Recognition of a DUF3224 domain-containing protein by a nanobody

A protein surface built from strands and loops presents a mixed chemical problem. A binder must cover its nonpolar side chains while leaving nearby charges and backbone groups either solvated or paired. In this case, the surface belonged to a DUF3224 domain-containing protein and the binder was a nanobody of 121 residues. All structures and effects on binding were computed, and none was tested by experiment.

Target sequence: MRSTAAPDVLPSPFALTMPTEGVIMTDTADRIHATGHIEVRSYEPAPYDEPSDGPTLVEIRVSETFSGDIQAEGSVRFLQSVRSDGSASFVGLERVTGSIGDRSGSFTLQDQGTLDGSTVSGIWFVIPRSGTGQLVGLRGEGGFTAQLGQNAEITLDYWFEE

Starting nanobody: DVQLVESGGGLVQAGGSLRLSCAASGFTFRLYFMYWGRQAPGKGREWVSDINMNGKLTYYASSVKGRFTISRDNAKNTLYLQMNNLKPEDTALYYCVKRLGPFTNFSNDVWGQGTQVTVSS

Co-folded model of the target and the binder:
């Protein structure tokens, strides 16, 4: 038996847009809007391609703590392309272990984003069938933003599939 | 071991200038954002200025913008702060800081021991 969402759950604004590849819009009335913050605990950059001309490619290993509606630890590897002006584009895969609301387990996020000026921003989604424990069936999409020297603010609009 | 050793502080008259230096070792300096922080007597620590890995992007607290210039020399593993038009309000212990990551809060950053700057009126 599926537990009901909070009484005032509203359709996600993302569900009202034209979907992009990897977005599933099966039942927006059941989505729960989670918000929170990330605090980075470790950050280990390792350049792996440093040409004399063109962007540098960097693998970055990060551990982080989620607080707010998601209370968890995350372990992520980013692949980042850094331009000569210091701006960057990145992708990442992240395992998150902890809880969302009343449910505990683990799940995987697929991240992508940019660093431009003093701002990092990105989007992510729960990789289908990555949920464990009470998070089996978890789906979700959302994003993150941060300014230099601040913890990231995050969102996840999530739901469960049978 | 990460080491950050600040130098260049001292006593200066209001309107004067100082240049702070920070010798860094124990990590791959060119891969990290660095910043200067300060702590005035009886006050909390304050972020002053930040610089990205290659030195092309710099950031300043509003209280110092236009007067202070942060720079770095990655070949020498050295961070600098040029402080011009100093005011008594700039009196503080100035710290060189290794930022954990570019968009992290301050709780896991590594701080040096600091160099005292005293600006007399």
């Amino acid at each position: 038996m599926r537990s009901t969402a909070a009484p005032d759950v509203l359709p996600s604004p993302f569900a009202l847009t034209m979907p992009t590849e990897g977005v599933i819009m099966t039942d927006t009335a059941d989505r729960i809007h989670a918000t929170g913050h990330i605090e980075v605990r470790s950050y280990e950059p390792a350049p792996y391609d440093e040409p004399s001309d063109g962007p540098t490619l960097v693998e970055i290993r990060v551990s982080e703590t989620f607080s707010g509606d998601i209370q968890a630890e995350g372990s992520v590897r980013f692949l980042q392309s850094v331009r000569s002006d210091g701006s960057a584009s990145f992708v990442g895969l992240e395992r998150v272990t902890g809880s969302i609301g009343d449910r505990s387990g683990s799940f995987t996020l697929q991240d992508q984003g940019t660093l431009d000026g003093s701002t990092v921003s990105g989007i992510w989604f729960v990789i289908p069938r990555s949920g464990t424990g009470q998070l089996v069936g978890l789906r979700g999409e959302g994003g993150f933003t941060a300014q230099l020297g601040q913890n990231a603010e995050i969102t996840l609009d999530y739901w469960f599939e049978e | 071991d990460v080491q950050l050793v600040e130098s260049g502080g001292g006593l200066v008259q209001a309107g004067g200038s100082l240049r702070l230096s920070c010798a860094a070792s124990g990590f791959t300096f060119r891969l990290y954002f660095m910043y200067w922080g300060r702590q005035a007597p009886g006050k909390g620590r304050e972020w002053v200025s930040d610089i990205n890995m290659n030195g092309k992007l710099t950031y300043y607290a509003s209280s110092v913008k236009g007067r202070f210039t942060i720079s770095r020399d990655n070949a020498k593993n050295t961070l600098y702060l040029q402080m011009n038009n100093l005011k008594p309000e700039d009196t503080a212990l100035y710290y060189c800081v290794k930022r954990l990551g570019p968009f992290t809060n301050f709780s896991n950053d590594v701080w040096g021991q600091g160099t005292q700057v005293t600006v007399s009126s």

Numbering is sequential along each chain and follows no antibody scheme. In the starting model, the nanobody's CDR1 loop lay against target Pro45 and Pro47, and its Arg30 formed a salt bridge with target Glu50. CDR3 placed Leu100 on the target strand from Val40 to Tyr43, and Phe103 among target residues including Leu115, Val120 and Ala146. All three binding loops met at target Leu148. Each nanobody mutant was compared with the template, meaning the best design up to that point.

Scoring placed the first mutant, p.Phe33Trp in CDR1 with p.Thr104Ser in CDR3, above the template in predicted binding. Both positions kept their target partners, Leu148 and Val40 respectively. Elsewhere, binder Leu57 reached target Gly117, and binder Tyr59 gained a hydrogen bond to the backbone of target Ser118. The pair may have seated CDR2 better, although neither change could be credited alone. Both were carried forward.

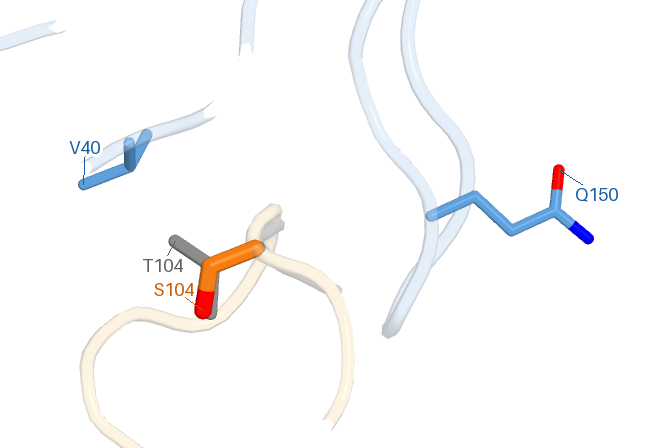
The p.Thr104Ser change beside target Val40 and Gln150, with the old side chain in gray, the new one in orange and target residues in blue. The close-ups each come from a single predicted structure, whose polar contacts are dashed; a bond that most other predictions lack is treated as absent in the text.

Predicted binding after p.Tyr32Phe in CDR1 and p.Tyr59Phe in CDR2 was about the same, and the template was retained. Binder Phe32 still rested on target Pro45. Binder Phe59 gave up the hydrogen bonds to the backbone of target Gly117 and Ser118 but lay against both residues and Leu148. The rings therefore seemed to matter more than their hydroxyl groups.

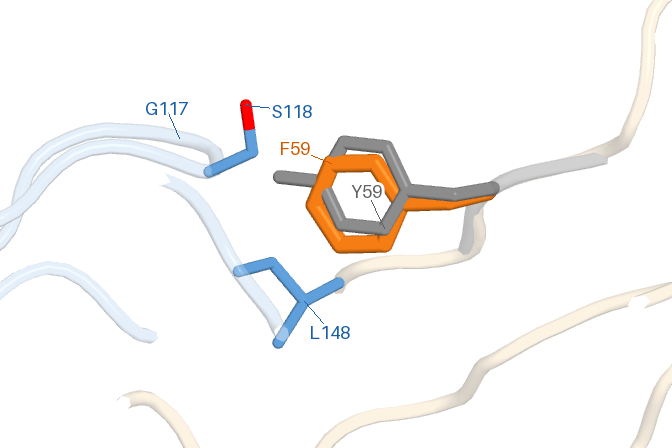
The p.Tyr59Phe change with target Gly117, Ser118 and Leu148.

The mutant bearing the reversion p.Trp33Phe and the CDR3 change p.Leu100Ser was predicted to hold the target far less well than the template. Binder Phe33 still met target Leu148, but where leucine had covered target Val40 through Tyr43, serine only grazed Tyr43. Binder Ser104 also left target Val40. Uncovering the strand was a likely cost, though the reversion may have contributed.

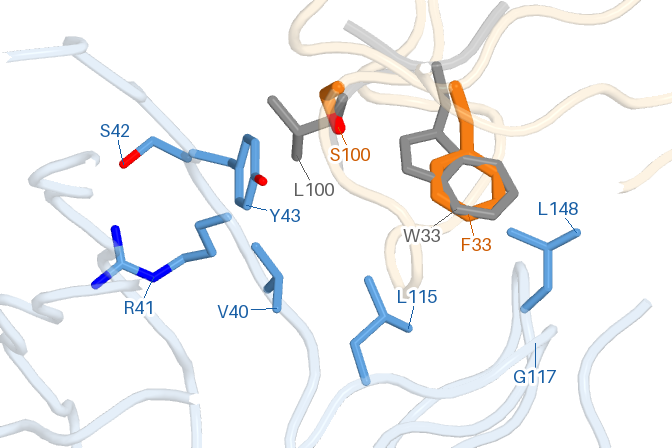
The p.Leu100Ser and p.Trp33Phe changes with target Val40 through Tyr43 and Leu148.

Evaluation of p.Arg99Ile with p.Phe103Tyr, both in CDR3, predicted a much looser binder. Binder Ile99 preserved the contact with target Leu148. Binder Tyr103, however, kept only Ala146 of the phenylalanine's target partners, instead touching Val40 and hydrogen bonding to Glu64. The hydroxyl's need for a polar partner may have drawn the ring out of its largely nonpolar seat.

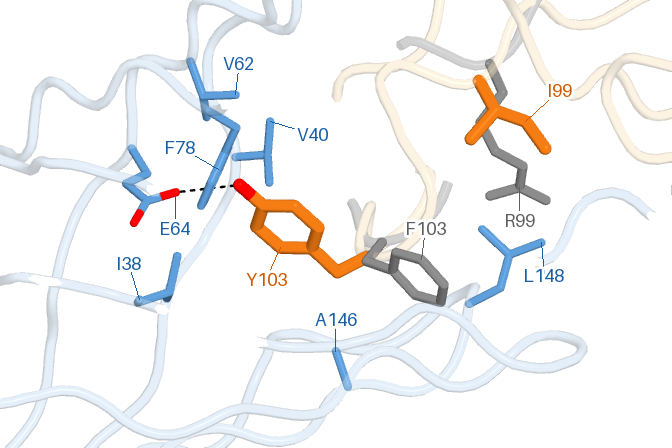
The p.Phe103Tyr and p.Arg99Ile changes with target Val40, Glu64, Ala146 and Leu148.

When p.Leu31His in CDR1 and p.Tyr59Ser in CDR2 were introduced, the modeled complex was far weaker. Binder His31 retained target Pro47 but lost Pro45, and binder Ser59 made no lasting contact. Binder Asp50 and Arg99 also parted from target Leu148. Since phenylalanine had been tolerated at position 59, loss of the ring was a plausible cause, though inseparable from the effect of histidine.

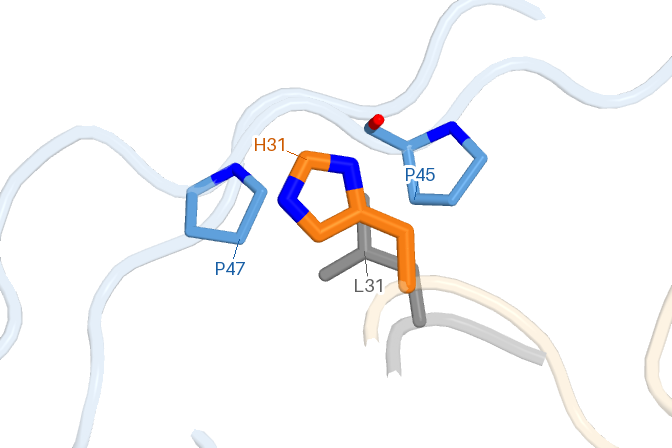
The p.Leu31His change with target Pro45 and Pro47.

The single change p.Tyr32Thr ranked below the template in predicted binding. The tyrosine had rested on target Pro45, whereas the shorter threonine found no stable partner. Aromatic faces associate well with proline rings, and this interaction was probably what the mutant lacked.

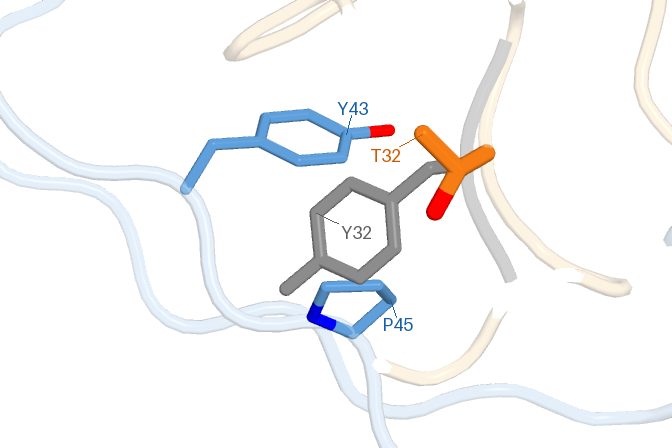
The p.Tyr32Thr change with target Tyr43 and Pro45.

Computed binding after p.Met53Pro in CDR2 was improved, and this mutant became the template. Neither methionine nor proline was in steady contact with the target. Binder Asn105 now hydrogen bonded to target Asn151 through its backbone instead of its side chain. Proline may have restrained CDR2 in a useful shape, but the contacts did not explain the gain.

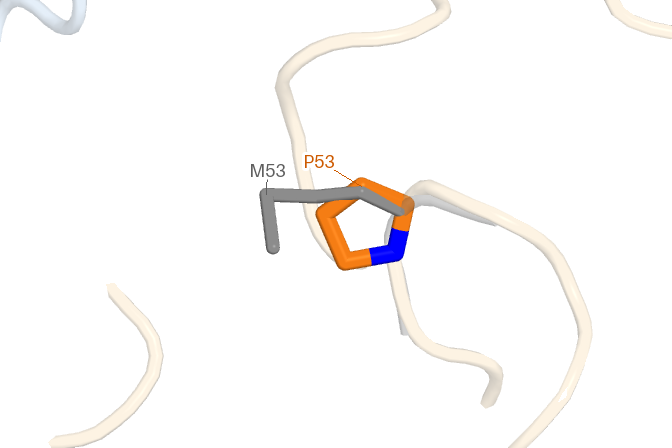
The p.Met53Pro change, with no target residue near enough to be drawn.

The mutant bearing p.Tyr32Leu was expected to bind less well than the new template. There, binder Tyr32 lay against target Tyr43 and Pro45 and hydrogen bonded to the Tyr43 backbone. Leucine touched both residues but could not form the bond. Given the earlier tolerance of phenylalanine, the result suggested that aliphatic bulk was a poor substitute for a flat ring.

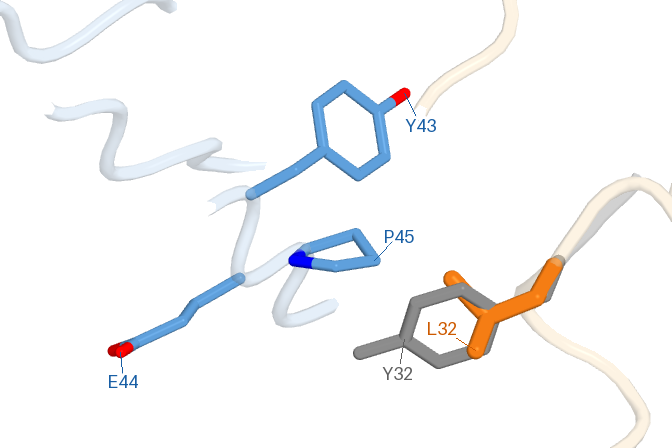
The p.Tyr32Leu change with target Tyr43, Glu44 and Pro45.

Evaluation of p.Lys56Ala in CDR2 with p.Phe106Arg in CDR3 predicted a tighter binder, and both changes entered the template. Alanine touched target Asp85 as lysine had, while arginine brushed target Gly149 from a position that had lacked steady contact. Binder Ser104 gained a backbone-to-backbone hydrogen bond with target Gln150, and binder Asn108 a hydrogen bond to target Glu39. The benefit thus appeared indirect and could not be assigned to either change.

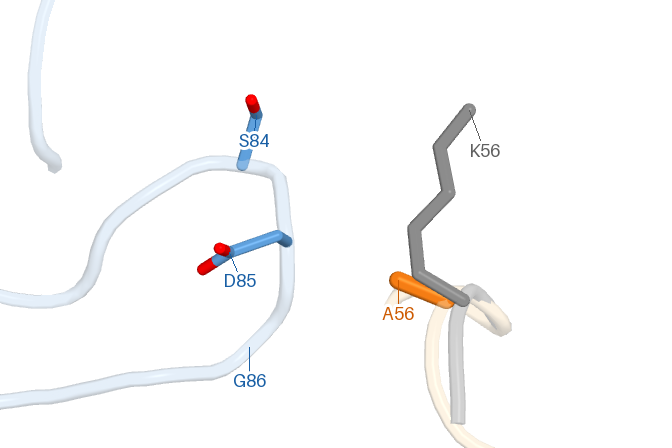
The p.Lys56Ala change with target Ser84, Asp85 and Gly86.

When p.Leu100Arg and p.Phe103Met were introduced, the modeled complex was weaker. Binder Arg100 touched only target Arg41, a residue of like charge, and binder Met103 retained only target Val120 and Ala146. The CDR3 backbone also lost hydrogen bonds to target Gln150 and Asn151. Both flexible side chains apparently fitted less fully than those they replaced.

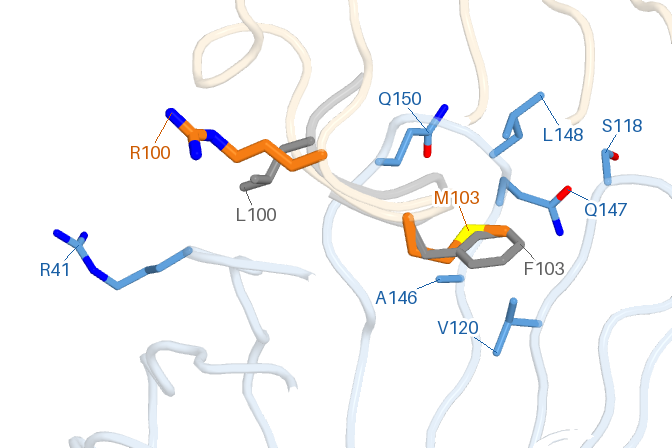
The p.Phe103Met and p.Leu100Arg changes with target Arg41, Val120, Ala146 and Leu148.

Predicted binding after p.Asp50Tyr in CDR2 and p.Gly101Asn in CDR3 was greatly reduced. Binder Tyr50 kept the contact with target Leu148, and binder Asn101 met target Val40, whereas glycine had skimmed Tyr43. Although new hydrogen bonds formed to target Asn151, binder Arg99 lost target Leu148 and binder Pro102 shifted onto it from target Tyr43. Added bulk at either position may have disturbed the fit of CDR3.

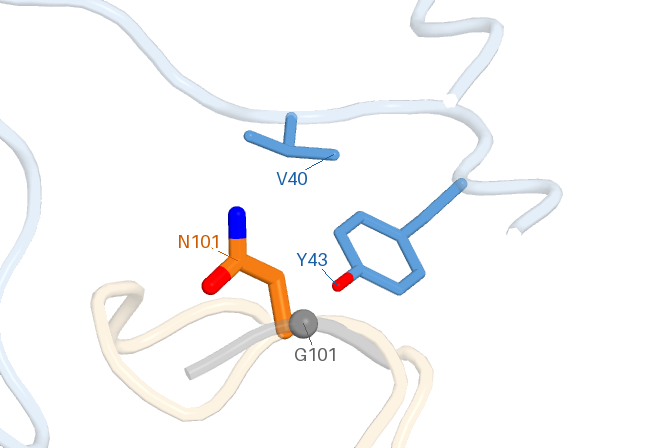
The p.Gly101Asn change with target Val40 and Tyr43.

Scoring placed p.Arg99Ser with p.Ser104Gln about level with the template in predicted binding, and neither was adopted. Binder Ser99 no longer reached target Leu148, while binder Gln104 preserved both the contact with target Val40 and the backbone bond with Gln150. The arginine seemed dispensable here, although new hydrogen bonds elsewhere, to target Glu44 and Val40, may have offset its loss.

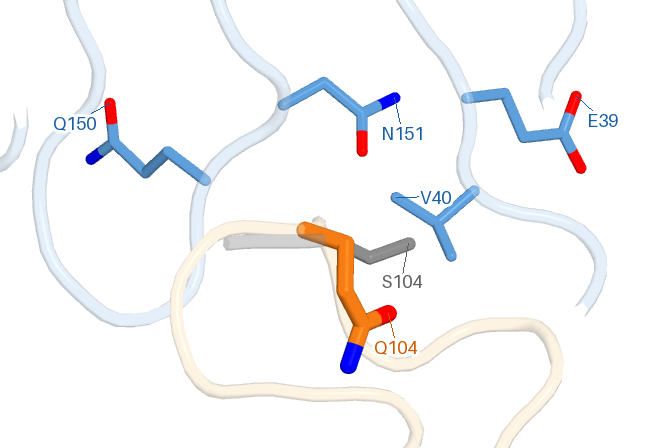
The p.Ser104Gln change with target Glu39, Val40, Gln150 and Asn151.

The mutant bearing p.Asp50Gly and p.Phe103Trp was predicted to bind far less well than the template. Binder Gly50 lost target Leu148, as did binder Arg99. Tryptophan kept only Val120 of the phenylalanine's target partners and added Val40. The indole was perhaps too large for the same seat, though removal of the aspartate could also have mattered.

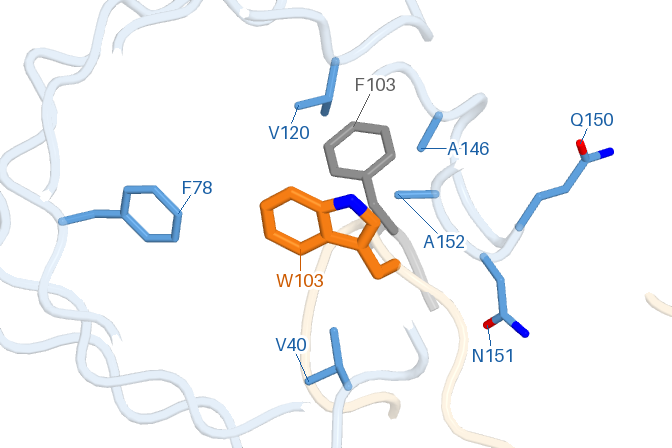
The p.Phe103Trp change with target Val40, Phe78, Val120 and Ala146.

Evaluation of p.Tyr32Val with p.Arg99Ile predicted a much looser binder. Neither new side chain held a steady contact, so position 32 lost target Tyr43 and Pro45, and position 99 lost target Leu148. Binder Leu100 also withdrew from target Ser42 and Tyr43. This agreed with a need for a ring at position 32, with isoleucine possibly adding to the penalty.

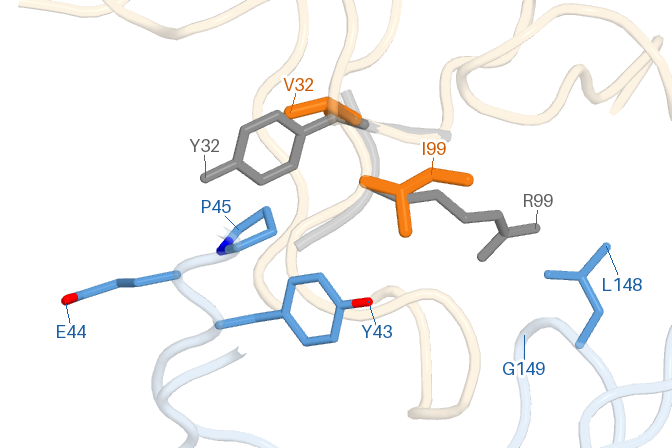
The p.Tyr32Val and p.Arg99Ile changes with target Tyr43, Pro45 and Leu148.

When p.Arg99Ile was introduced with p.Leu100Phe, the modeled complex was weaker. Isoleucine again missed target Leu148, and phenylalanine covered target Val40 through Ser42 but not Tyr43. New hydrogen bonds from binder Ser104 and Asn105 did not make up the difference. A rigid ring may have followed the strand less well than leucine, but its effect was not isolated.

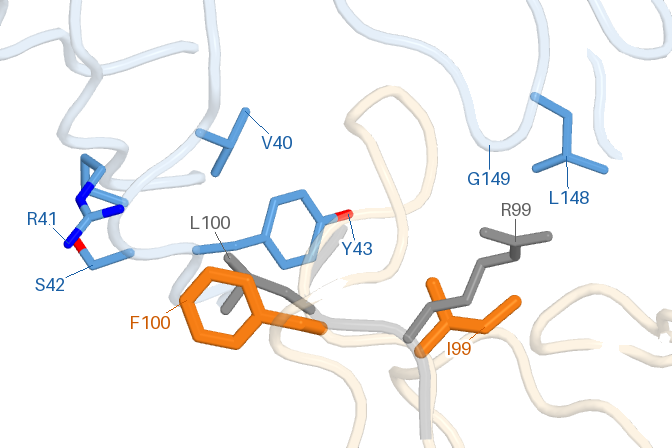
The p.Leu100Phe and p.Arg99Ile changes with target Val40 through Tyr43 and Leu148.

The CDR3 change p.Asn105Trp ranked below the template in predicted binding. Tryptophan kept the backbone hydrogen bond to target Asn151 but no longer nestled against that residue, and binder Ser104 lost its backbone bond with target Gln150. The bulky ring probably hindered the close approach of the two loops.

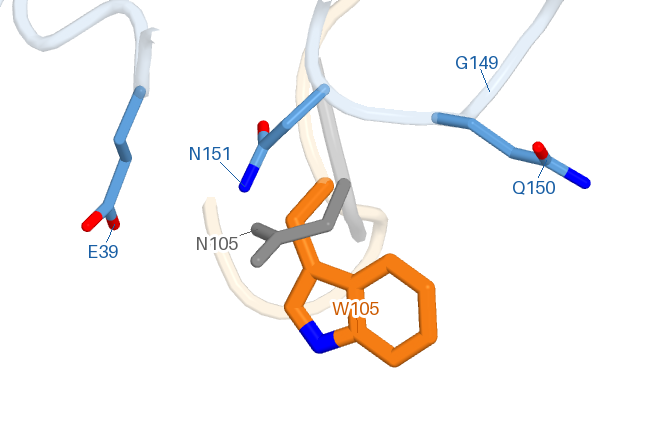
The p.Asn105Trp change with target Glu39, Gly149, Gln150 and Asn151.

The best design overall thus carried p.Phe33Trp, p.Met53Pro, p.Lys56Ala, p.Thr104Ser and p.Phe106Arg. It was predicted to bind far better than the starting nanobody, and its interface was modeled with confidence.

Final nanobody: DVQLVESGGGLVQAGGSLRLSCAASGFTFRLYWMYWGRQAPGKGREWVSDINPNGALTYYASSVKGRFTISRDNAKNTLYLQMNNLKPEDTALYYCVKRLGPFSNRSNDVWGQGTQVTVSS

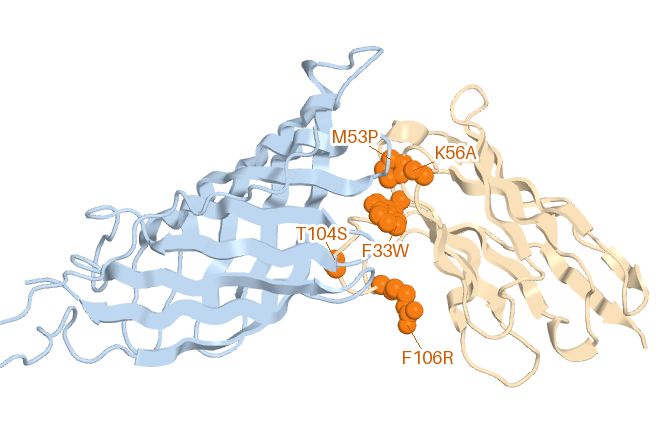
The whole final complex, with the target in pale blue, the binder in pale orange and side chains that differ from the start as orange spheres.

The predictions favored a binder that preserved its nonpolar fit and was adjusted around it. Binder Phe103 suited the patch around target Leu115, Val120 and Ala146, and binder Leu100 suited the target strand from Val40 to Tyr43. Aromatic rings were favored at binder position 32, against target Pro45, and apparently at position 59, against target Ser118 and Leu148. A small polar residue, binder Asn105, accommodated backbone hydrogen bonding to target Gln150 and Asn151. The gains came with binder Pro53, with Trp33 and Ser104 together, and with Ala56 and Arg106 together.

The predictions disfavored nonaromatic residues at binder position 32 and tryptophan at 105. Every mutant that replaced binder Leu31, Asp50, Leu100, Gly101 or Phe103, or that carried Ser59 or Ile99, also fared worse, although each of these changes came with a second one. New hydrogen bonds did not rescue mutants that had given up the fit of binder Leu100 or Phe103.